# Side-chain substitutions in a minibinder designed against UPF0201 protein AKJ47_02435

The target was the archaeal UPF0201 protein AKJ47_02435.

Target sequence: MKIKVRAKVHPTEDLGKLEEAIKNIFPKLKLSQTEDYLEGESTNPEVLEHLKNQLGLQAIRDSARKALRSGREDNLIHFKINRQAATVSKVSFTEGETPLGPIEVEIQSKEPDLVTDYLTPRTREGKPVRKVTLEELKTTEEG

Starting minibinder sequence: SDEAIKKFLIKLFEENEDLDFNELENKFARYIEEELPGISSEYYYYLLYIFAKVYFDYFEKKRRQ

A model of the two together, with the target as the first chain:
């Protein structure tokens, strides 16, 4: 598995605040600046754990699942989240224009359906139909 | 003032309850560009931060009721 996160850095933008916004959603992700972007990548599924929890707390699993499926191509899941929502530790999926551009997220996985089910477990009457654990996700990506 | 901005945003949300976070943010950003030309980039970023804070405070309260 490879997880990549990036956001464009605007010339007058406070880099520390953008880093904080990304870390609010991906606290275990190590970030570094390139010329125009603040970026991070990881091979460890643990970096998705907070995102999973936040989608549940906000009760937005259905819209998140739609966004993940819409951005899927083969073994790649690509989606965008709003950076201003991230400044207040909230997730809001976007596909359109935003004032400063999005936080872009890309997940390369051997089993993208399993990643989708991990992040956005389906529920019936408030209970998950299937629960994919982080350990199950790690085991599948290893082989 | 921050209180005036909050009151403006609440009214914006009440008048546009069918719009999502991104649509409302774009609407607010356009308002800033049209009605507040010449503000600093730092203040513009602060207004977008306040927008996000007020949005989630407002809609979380509404969802609980």
């Amino acid at each position: 598995m490879k997880i990549k996160v990036r956001a464009k850095v605007h010339p007058t933008e406070d880099l520390g605040k953008l880093e904080e916004a990304i870390k609010n959603i991906f606290p275990k992700l190590k970030l570094s600046q390139t010329e125009d972007y603040l970026e991070g990548e990881s091979t460890n599924p643990e970096v998705l754990e907070h995102l999973k929890n936040q989608l549940g707390l906000q009760a937005i699993r259905d819209s998140a699942r739609k966004a993940l499926r819409s951005g899927r191509e083969d073994n790649l899941i690509h989606f965008k989240i709003n950076r201003q929502a991230a400044t207040v530790s909230k997730v809001s999926f976007t596909e359109g224009e935003t004032p400063l551009g999005p936080i872009e997220v890309e997940i390369q996985s051997k089993e993208p359906d399993l990643v989708t089910d991990y992040l956005t477990p389906r529920t019936r009457e408030g209970k998950p139909v299937r629960k994919v654990t982080l350990e199950e996700l790690k085991t599948t990506e290893e082989g | 003032s921050d209180e005036a901005i909050k009151k403006f945003l609440i009214k914006l949300f009440e008048e546009n309850e069918d719009l999502d976070f991104n649509e409302l943010e774009n609407k607010f950003a356009r308002y800033i560009e049209e009605e507040l030309p010449g503000i600093s980039s730092e203040y513009y970023y602060y207004l977008l931060y306040i927008f996000a804070k007020v949005y989630f405070d407002y809609f979380e309260k509404k969802r609980r009721q």

All structures were modeled, and every binding effect drawn from them is a prediction rather than a measurement.

## 1. F21W and Y49A

In the starting design, which served as the first baseline, binder Phe21 in helix 2 packed against target Asn82, Gln84, Ala85 and Ser92, while binder Tyr49 in helix 3 rested on target Val88. According to the structural model, F21W with Y49A greatly decreased binding. No reliable binding arrangement emerged. Tryptophan may have crowded the phenylalanine site, or alanine may have left Val88 too exposed.

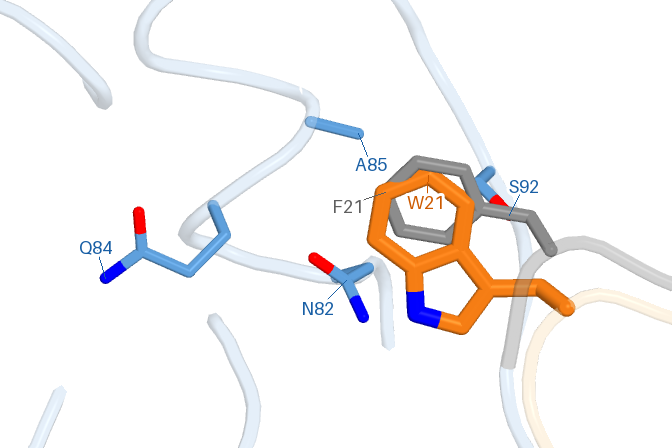
F21W is shown with target Asn82, Gln84, Ala85 and Ser92, the old side chain in gray, the new in orange and target residues in blue. Here and below, any dashes link polar atoms that lie close in one sampled model; the discussion ignores those that don't recur across predictions.

## 2. E25L, Y45H, Y49W and F56D

Binder Glu25 hydrogen-bonded to target Asn82, and binder Tyr45 to target Thr12. Binder Tyr49 touched target Val88, and binder Phe56 lay against target Ala85, Val88 and Lys90. If E25L, Y45H, Y49W and F56D were made, binding would probably be severely compromised. The variant could not be placed with confidence. Leucine cannot reproduce the glutamate's hydrogen bond, and aspartate puts charge on a largely nonpolar patch, so either could have contributed.

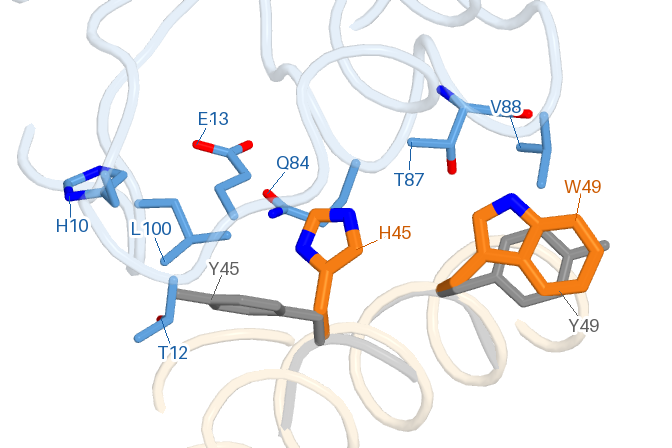
Y45H and Y49W, laid onto the baseline pose, are shown near target Thr12, Glu13, Thr87 and Val88.

## 3. L48H and F56L

Binder Leu48 packed against target Gln84, Pro99 and Leu100, with Phe56 farther along the same helix. Under L48H and F56L, predicted binding was far worse. His48 kept those neighbors and formed a backbone hydrogen bond to Gln84, but Leu56 reached only target Val88. Helix 2 also lost contacts with target Ser92, Thr94 and Glu97. A polar ring in a hydrophobic site and reduced coverage at position 56 plausibly outweighed the contacts gained elsewhere.

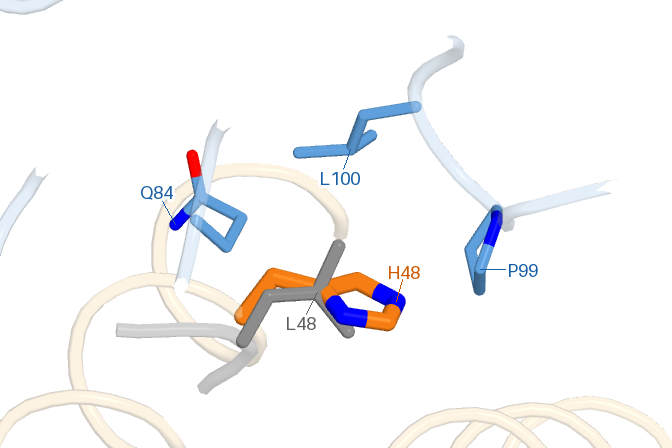
L48H is shown with target Gln84, Pro99 and Leu100.

## 4. E25Q, N26R, Y45H and I50L

Binder Asn26 hydrogen-bonded to the backbone of target Glu97, Glu25 and Tyr45 held their bonds to the target, and binder Ile50 had no stable contact. For E25Q, N26R, Y45H and I50L together, predicted binding was lower. Binder Gln25 bonded to target Asn82 and Gln84, and binder His45 to target Thr12 and the Glu13 backbone. Arg26 and Leu50 made no lasting contact, however, and packing on target Thr94, Pro99 and Val88 diminished. The added hydrogen bonds apparently did not compensate.

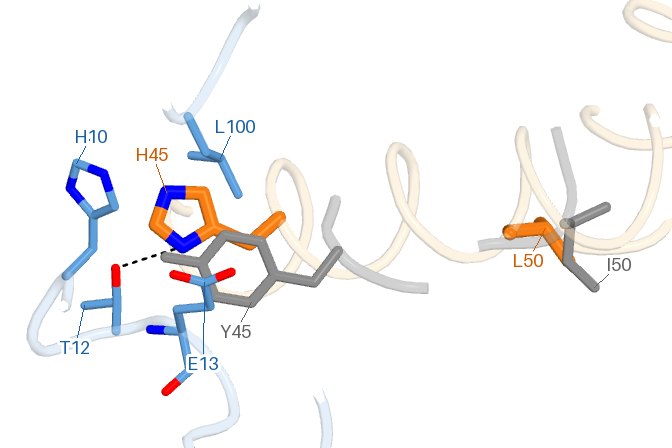
Y45H and I50L are shown with target His10, Thr12, Glu13 and Leu100.

## 5. N26T and Y45V

Besides bonding to target Thr12, binder Tyr45 packed on Thr12, Glu13 and Leu100, while binder Asn26 engaged the target's Glu97 backbone. Binding was examined for the N26T and Y45V variant, and the prediction was a large loss relative to the baseline. Thr26 made no stable contact, and Val45 retained only Leu100. Both replacements are short, branched near the backbone and less favorable in helices, which may have compounded the loss of reach.

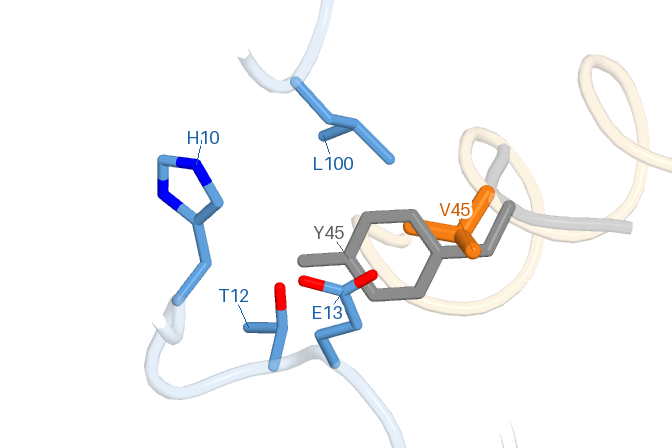
Y45V is shown with target His10, Thr12, Glu13 and Leu100.

## 6. Y45H and F56Y

Binder Tyr45 lay against the target's Thr12 loop, and binder Phe56 against target Ala85, Val88 and Lys90. According to the structural model, Y45H with F56Y left binding essentially unaffected, and the baseline was retained. Both new rings preserved the packing, although His45 lacked the hydrogen bond to Thr12. That bond therefore seemed dispensable, and the added hydroxyl at position 56 appeared tolerated.

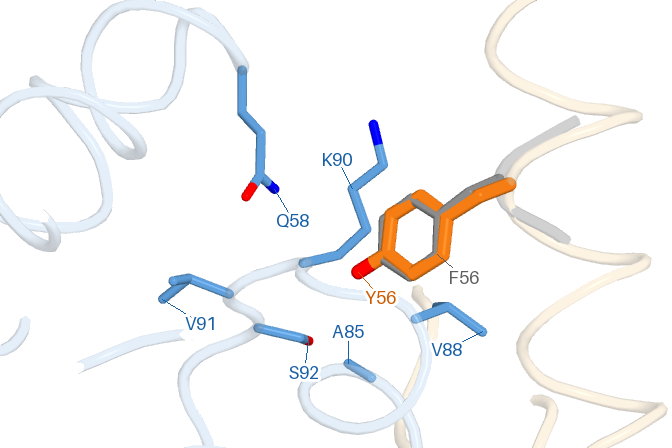
F56Y is shown with target Ala85, Val88 and Lys90.

## 7. S41D, Y45R, Y49V and F56Y

Binder Ser41 and Tyr45 both bonded to target Thr12, while binder Tyr49 and Phe56 shared target Val88. If S41D, Y45R, Y49V and F56Y were made, binding would probably be little changed, so the baseline stood. Asp41 and Arg45 maintained bonds to Thr12, and Tyr56 packed as phenylalanine had. Val49 only grazed the target, but binder Lys53 now packed on Val88 and binder Tyr44 on target Leu100, perhaps compensating.

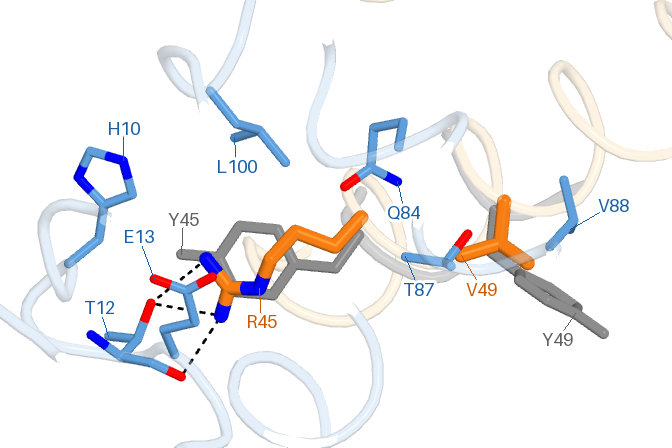
Y45R and Y49V are shown with target Thr12, Glu13, Thr87, Val88 and Leu100.

## 8. F21T and E25V

Binder Phe21 and Glu25, a helical turn apart, both contacted target Asn82 and Gln84. Under F21T and E25V, predicted binding was much worse. The model found no dependable pose. The pair removed an aromatic surface and a hydrogen-bonding group from one patch, suggesting that this patch helped to anchor the binder, although neither substitution was isolated.

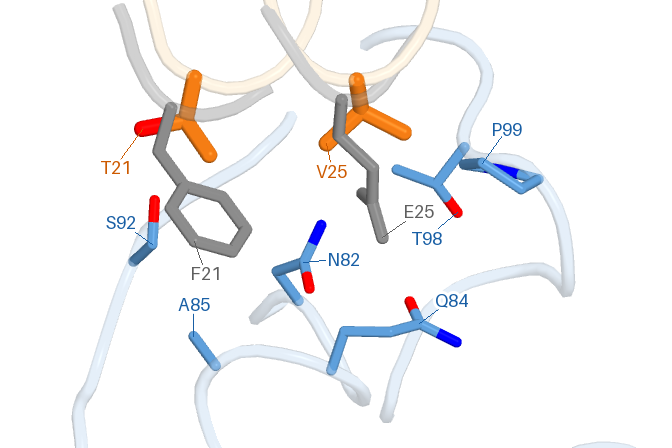
F21T and E25V, laid onto the baseline pose, are shown with target Asn82, Gln84, Ala85, Ser92 and Pro99.

## 9. Y44F and Y49W

Binder Tyr44 only brushed target Pro99 and Leu100, whereas binder Tyr49 packed on target Val88. For Y44F with Y49W, predicted binding was lower. Phe44 remained peripheral, and Trp49 made only glancing contact with target Gln84, Thr87 and Val88. The larger ring may have been unable to settle on Val88, though an effect of the missing hydroxyl at position 44 could not be excluded.

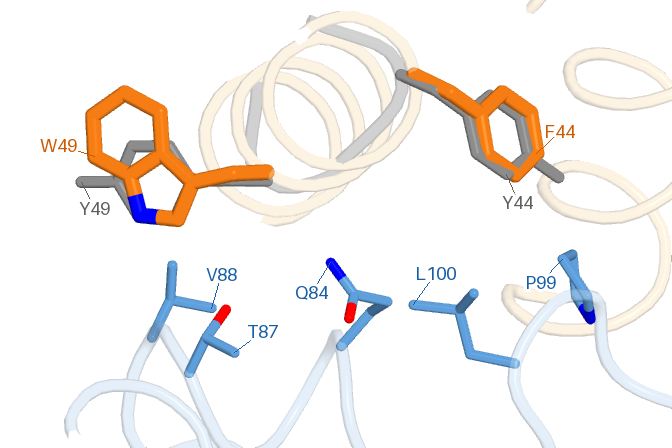
Y44F and Y49W are shown with target Gln84, Thr87, Val88, Pro99 and Leu100.

## 10. N26A, S41G, Y45R and E60K

Binder Asn26 bonded to target Glu97, binder Ser41 and Tyr45 to target Thr12, and binder Glu60 formed a salt bridge with target Lys90. The variant carrying N26A, S41G, Y45R and E60K showed a predicted loss of binding relative to the baseline. Arg45 still engaged the Thr12 loop, but the other new residues had no stable target contact. Since arginine had been tolerated in trial 7, the lost polar contacts, including a charge reversal opposite Lys90, were the likelier cause.

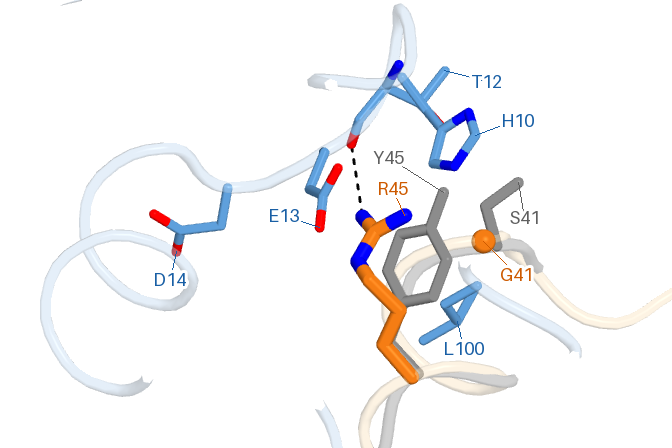
S41G and Y45R are shown with target Thr12, Glu13, Asp14 and Leu100.

## 11. L19M, S41D, Y49D and K53E

Binder Leu19, in a loop, had no stable target contact, and binder Ser41 bonded to target Thr12. Binder Tyr49 packed on target Val88, which binder Lys53 just reached. According to the structural model, L19M, S41D, Y49D and K53E sharply decreased binding. No credible complex was obtained. Asp41 had been accommodated before, so suspicion fell mainly on the carboxylates introduced beside hydrophobic Val88, where shedding water would be costly.

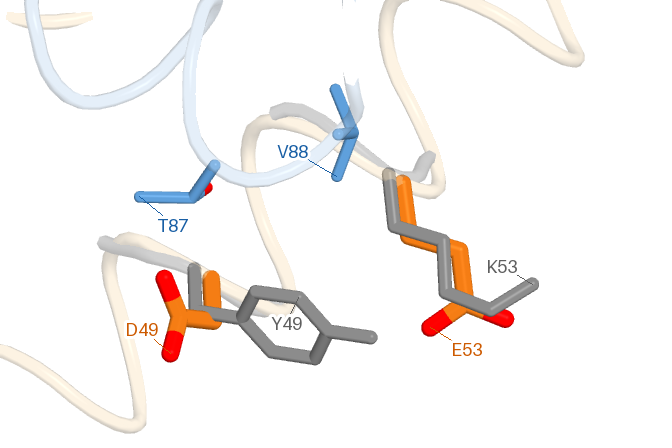
Y49D and K53E, laid onto the baseline pose, are shown with target Thr87 and Val88.

## 12. E25Y and Y49F

Binder Glu25 bonded to target Asn82 and packed on Gln84 and Pro99, while binder Tyr49 covered target Val88. If E25Y and Y49F were made, binding would probably be greatly impaired. Tyr25 kept the packing without the bond, and binder Asn22 also lost its bond to Asn82. Phe49 shifted to target Thr87, and binder Ala52 left Val88. The bulkier residue at position 25 may have disturbed both the polar network and the seating of helix 3.

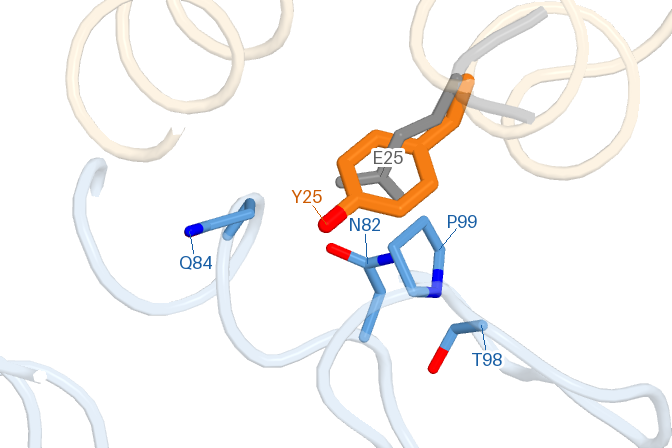
E25Y is shown with target Asn82, Gln84, Thr98 and Pro99.

## 13. N22Q, E25K, K53S and F56H

Binder Asn22 bonded to target Asn82 and the Phe93 backbone, and binder Glu25 also bonded to Asn82. Binder Lys53 grazed target Val88, on which binder Phe56 packed. Under N22Q, E25K, K53S and F56H, predicted binding was far worse. The model could not settle on a bound arrangement. Lengthening one partner of Asn82 and reversing the charge of the other plausibly disrupted the network, although the helix 3 substitutions may have contributed.

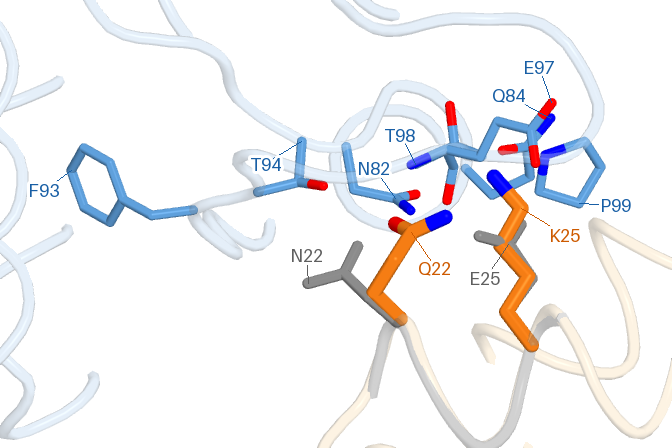
N22Q and E25K, laid onto the baseline pose, are shown with target Asn82, Gln84, Phe93 and Pro99.

## 14. S1G, F8Y, E23Q and Y45E

Binder Ser1, Phe8 and Glu23 had no stable target contacts, while binder Tyr45 touched target Thr12, Glu13 and Leu100. For S1G, F8Y, E23Q and Y45E together, predicted binding was higher, and this variant became the baseline. Glu45 packed only on Glu13, and the other new residues stayed off the target. Binder Ala29 and Ser41 also lost packing on target Pro99 and Thr12, respectively. These contacts did not explain the gain, which could not be assigned to any one substitution.

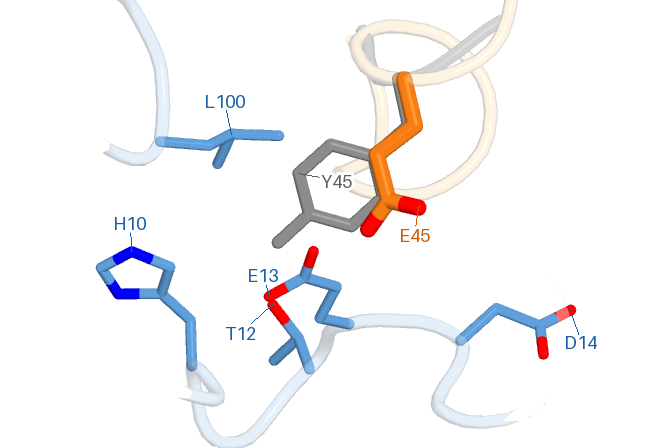
Y45E is shown with target Thr12, Glu13, Asp14 and Leu100.

## 15. L48A and F56Y

In the new baseline, binder Leu48 still packed on target Gln84, Pro99 and Leu100, and binder Phe56 on target Ala85, Val88 and Lys90. When the L48A and F56Y variant was examined, the prediction was a loss of binding. Tyr56 kept its neighbors, but Ala48 reached only Gln84. Because F56Y had appeared in variants with unchanged predicted binding, the lost hydrophobic contact with Pro99 and Leu100 was the more probable cause.

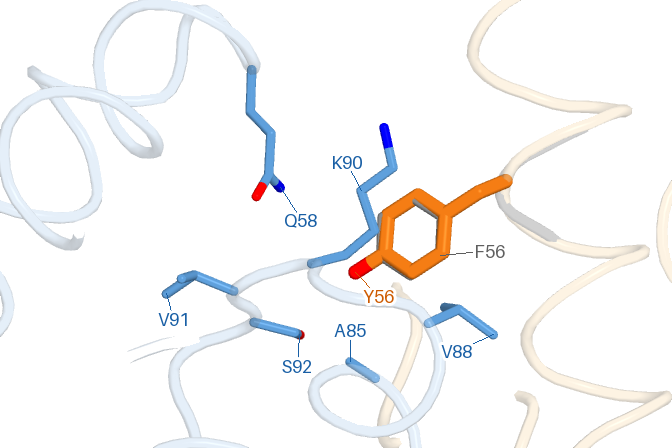
F56Y is shown with target Ala85, Val88, Lys90 and Ser92.

## 16. A29V and F56Y

Binder Ala29 in helix 2 scarcely reached target Pro99, and binder Phe56 occupied its site beside target Val88. According to the structural model, A29V with F56Y increased binding, and both were carried into the baseline. Val29 packed on Pro99, while Tyr56 preserved the aromatic contacts. The gain came despite binder Asn26 and Ser41 losing their bonds to target Glu97 and Thr12. Valine probably filled a gap beside the proline ring, although it was never tested alone.

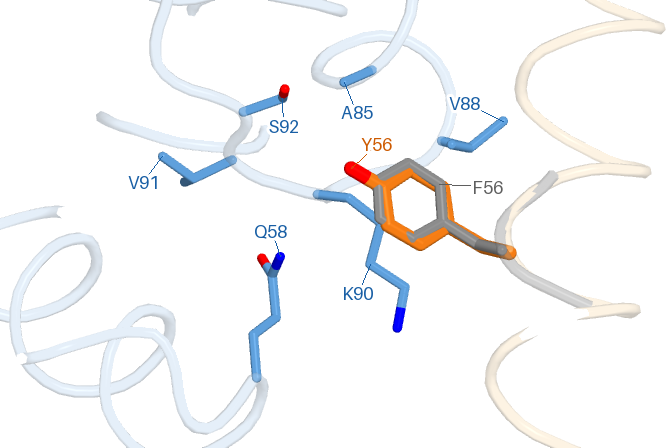
F56Y is shown with target Gln58, Ala85, Val88 and Lys90.

## 17. F21M, N22L, V29A and R63M

Binder Phe21 retained its packing site, and binder Asn22 now bonded to target Asn82, Ser92 and the Phe93 backbone. Binder Val29 rested on target Pro99, and binder Arg63 brushed target Leu57. If F21M, N22L, V29A and R63M were made, binding would probably be severely compromised. No trustworthy pose remained. The likely reason was the simultaneous removal of the aromatic ring, the hydrogen-bonding amide and the valine packing from helix 2.

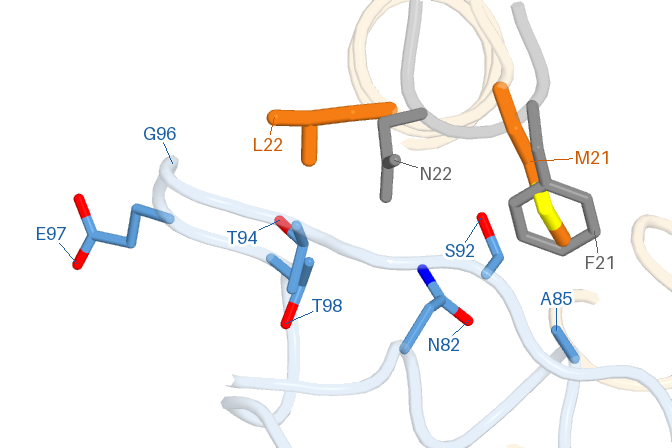
F21M and N22L are shown with target Asn82, Ala85, Ser92 and Thr94.

## The final design and the preferences of the target

The best design came from trial 16 and carried S1G, F8Y, E23Q, A29V, Y45E and F56Y. It had a confidently modeled interface and was predicted to bind far better than the starting design.

Final sequence: GDEAIKKYLIKLFEENEDLDFNQLENKFVRYIEEELPGISSEYYEYLLYIFAKVYYDYFEKKRRQ

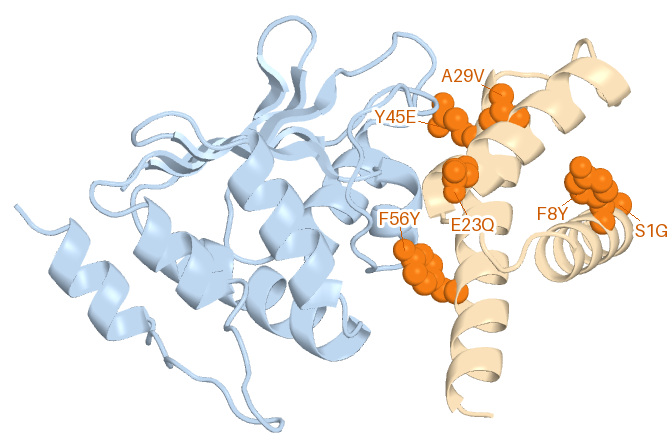
The final complex is shown with the target in pale blue, the binder in pale orange and the side chains that differ from the start as orange spheres.

Although substitutions were always tested in groups, the predictions favored a conserved patch on helix 2. Binder Phe21 packed by target Ala85 and Ser92, and binder Asn22 and Glu25 hydrogen-bonded to target Asn82. Every variant altering one of these binder residues fared worse. Target Pro99 appeared to suit aliphatic packing from binder Val29 and Leu48.

On helix 3, the predictions favored covering target Val88 with binder Tyr49, Ala52 and a phenylalanine or tyrosine at position 56, and keeping binder Glu60 opposite target Lys90. Binder position 45 was more permissive, accepting histidine, arginine or glutamate in suitable combinations, and hydrogen bonds to target Thr12 and Glu97 seemed dispensable. The predictions argued against carboxylates beside Val88, a smaller or polar residue at binder position 48, and the loss of hydrogen bonds to Asn82.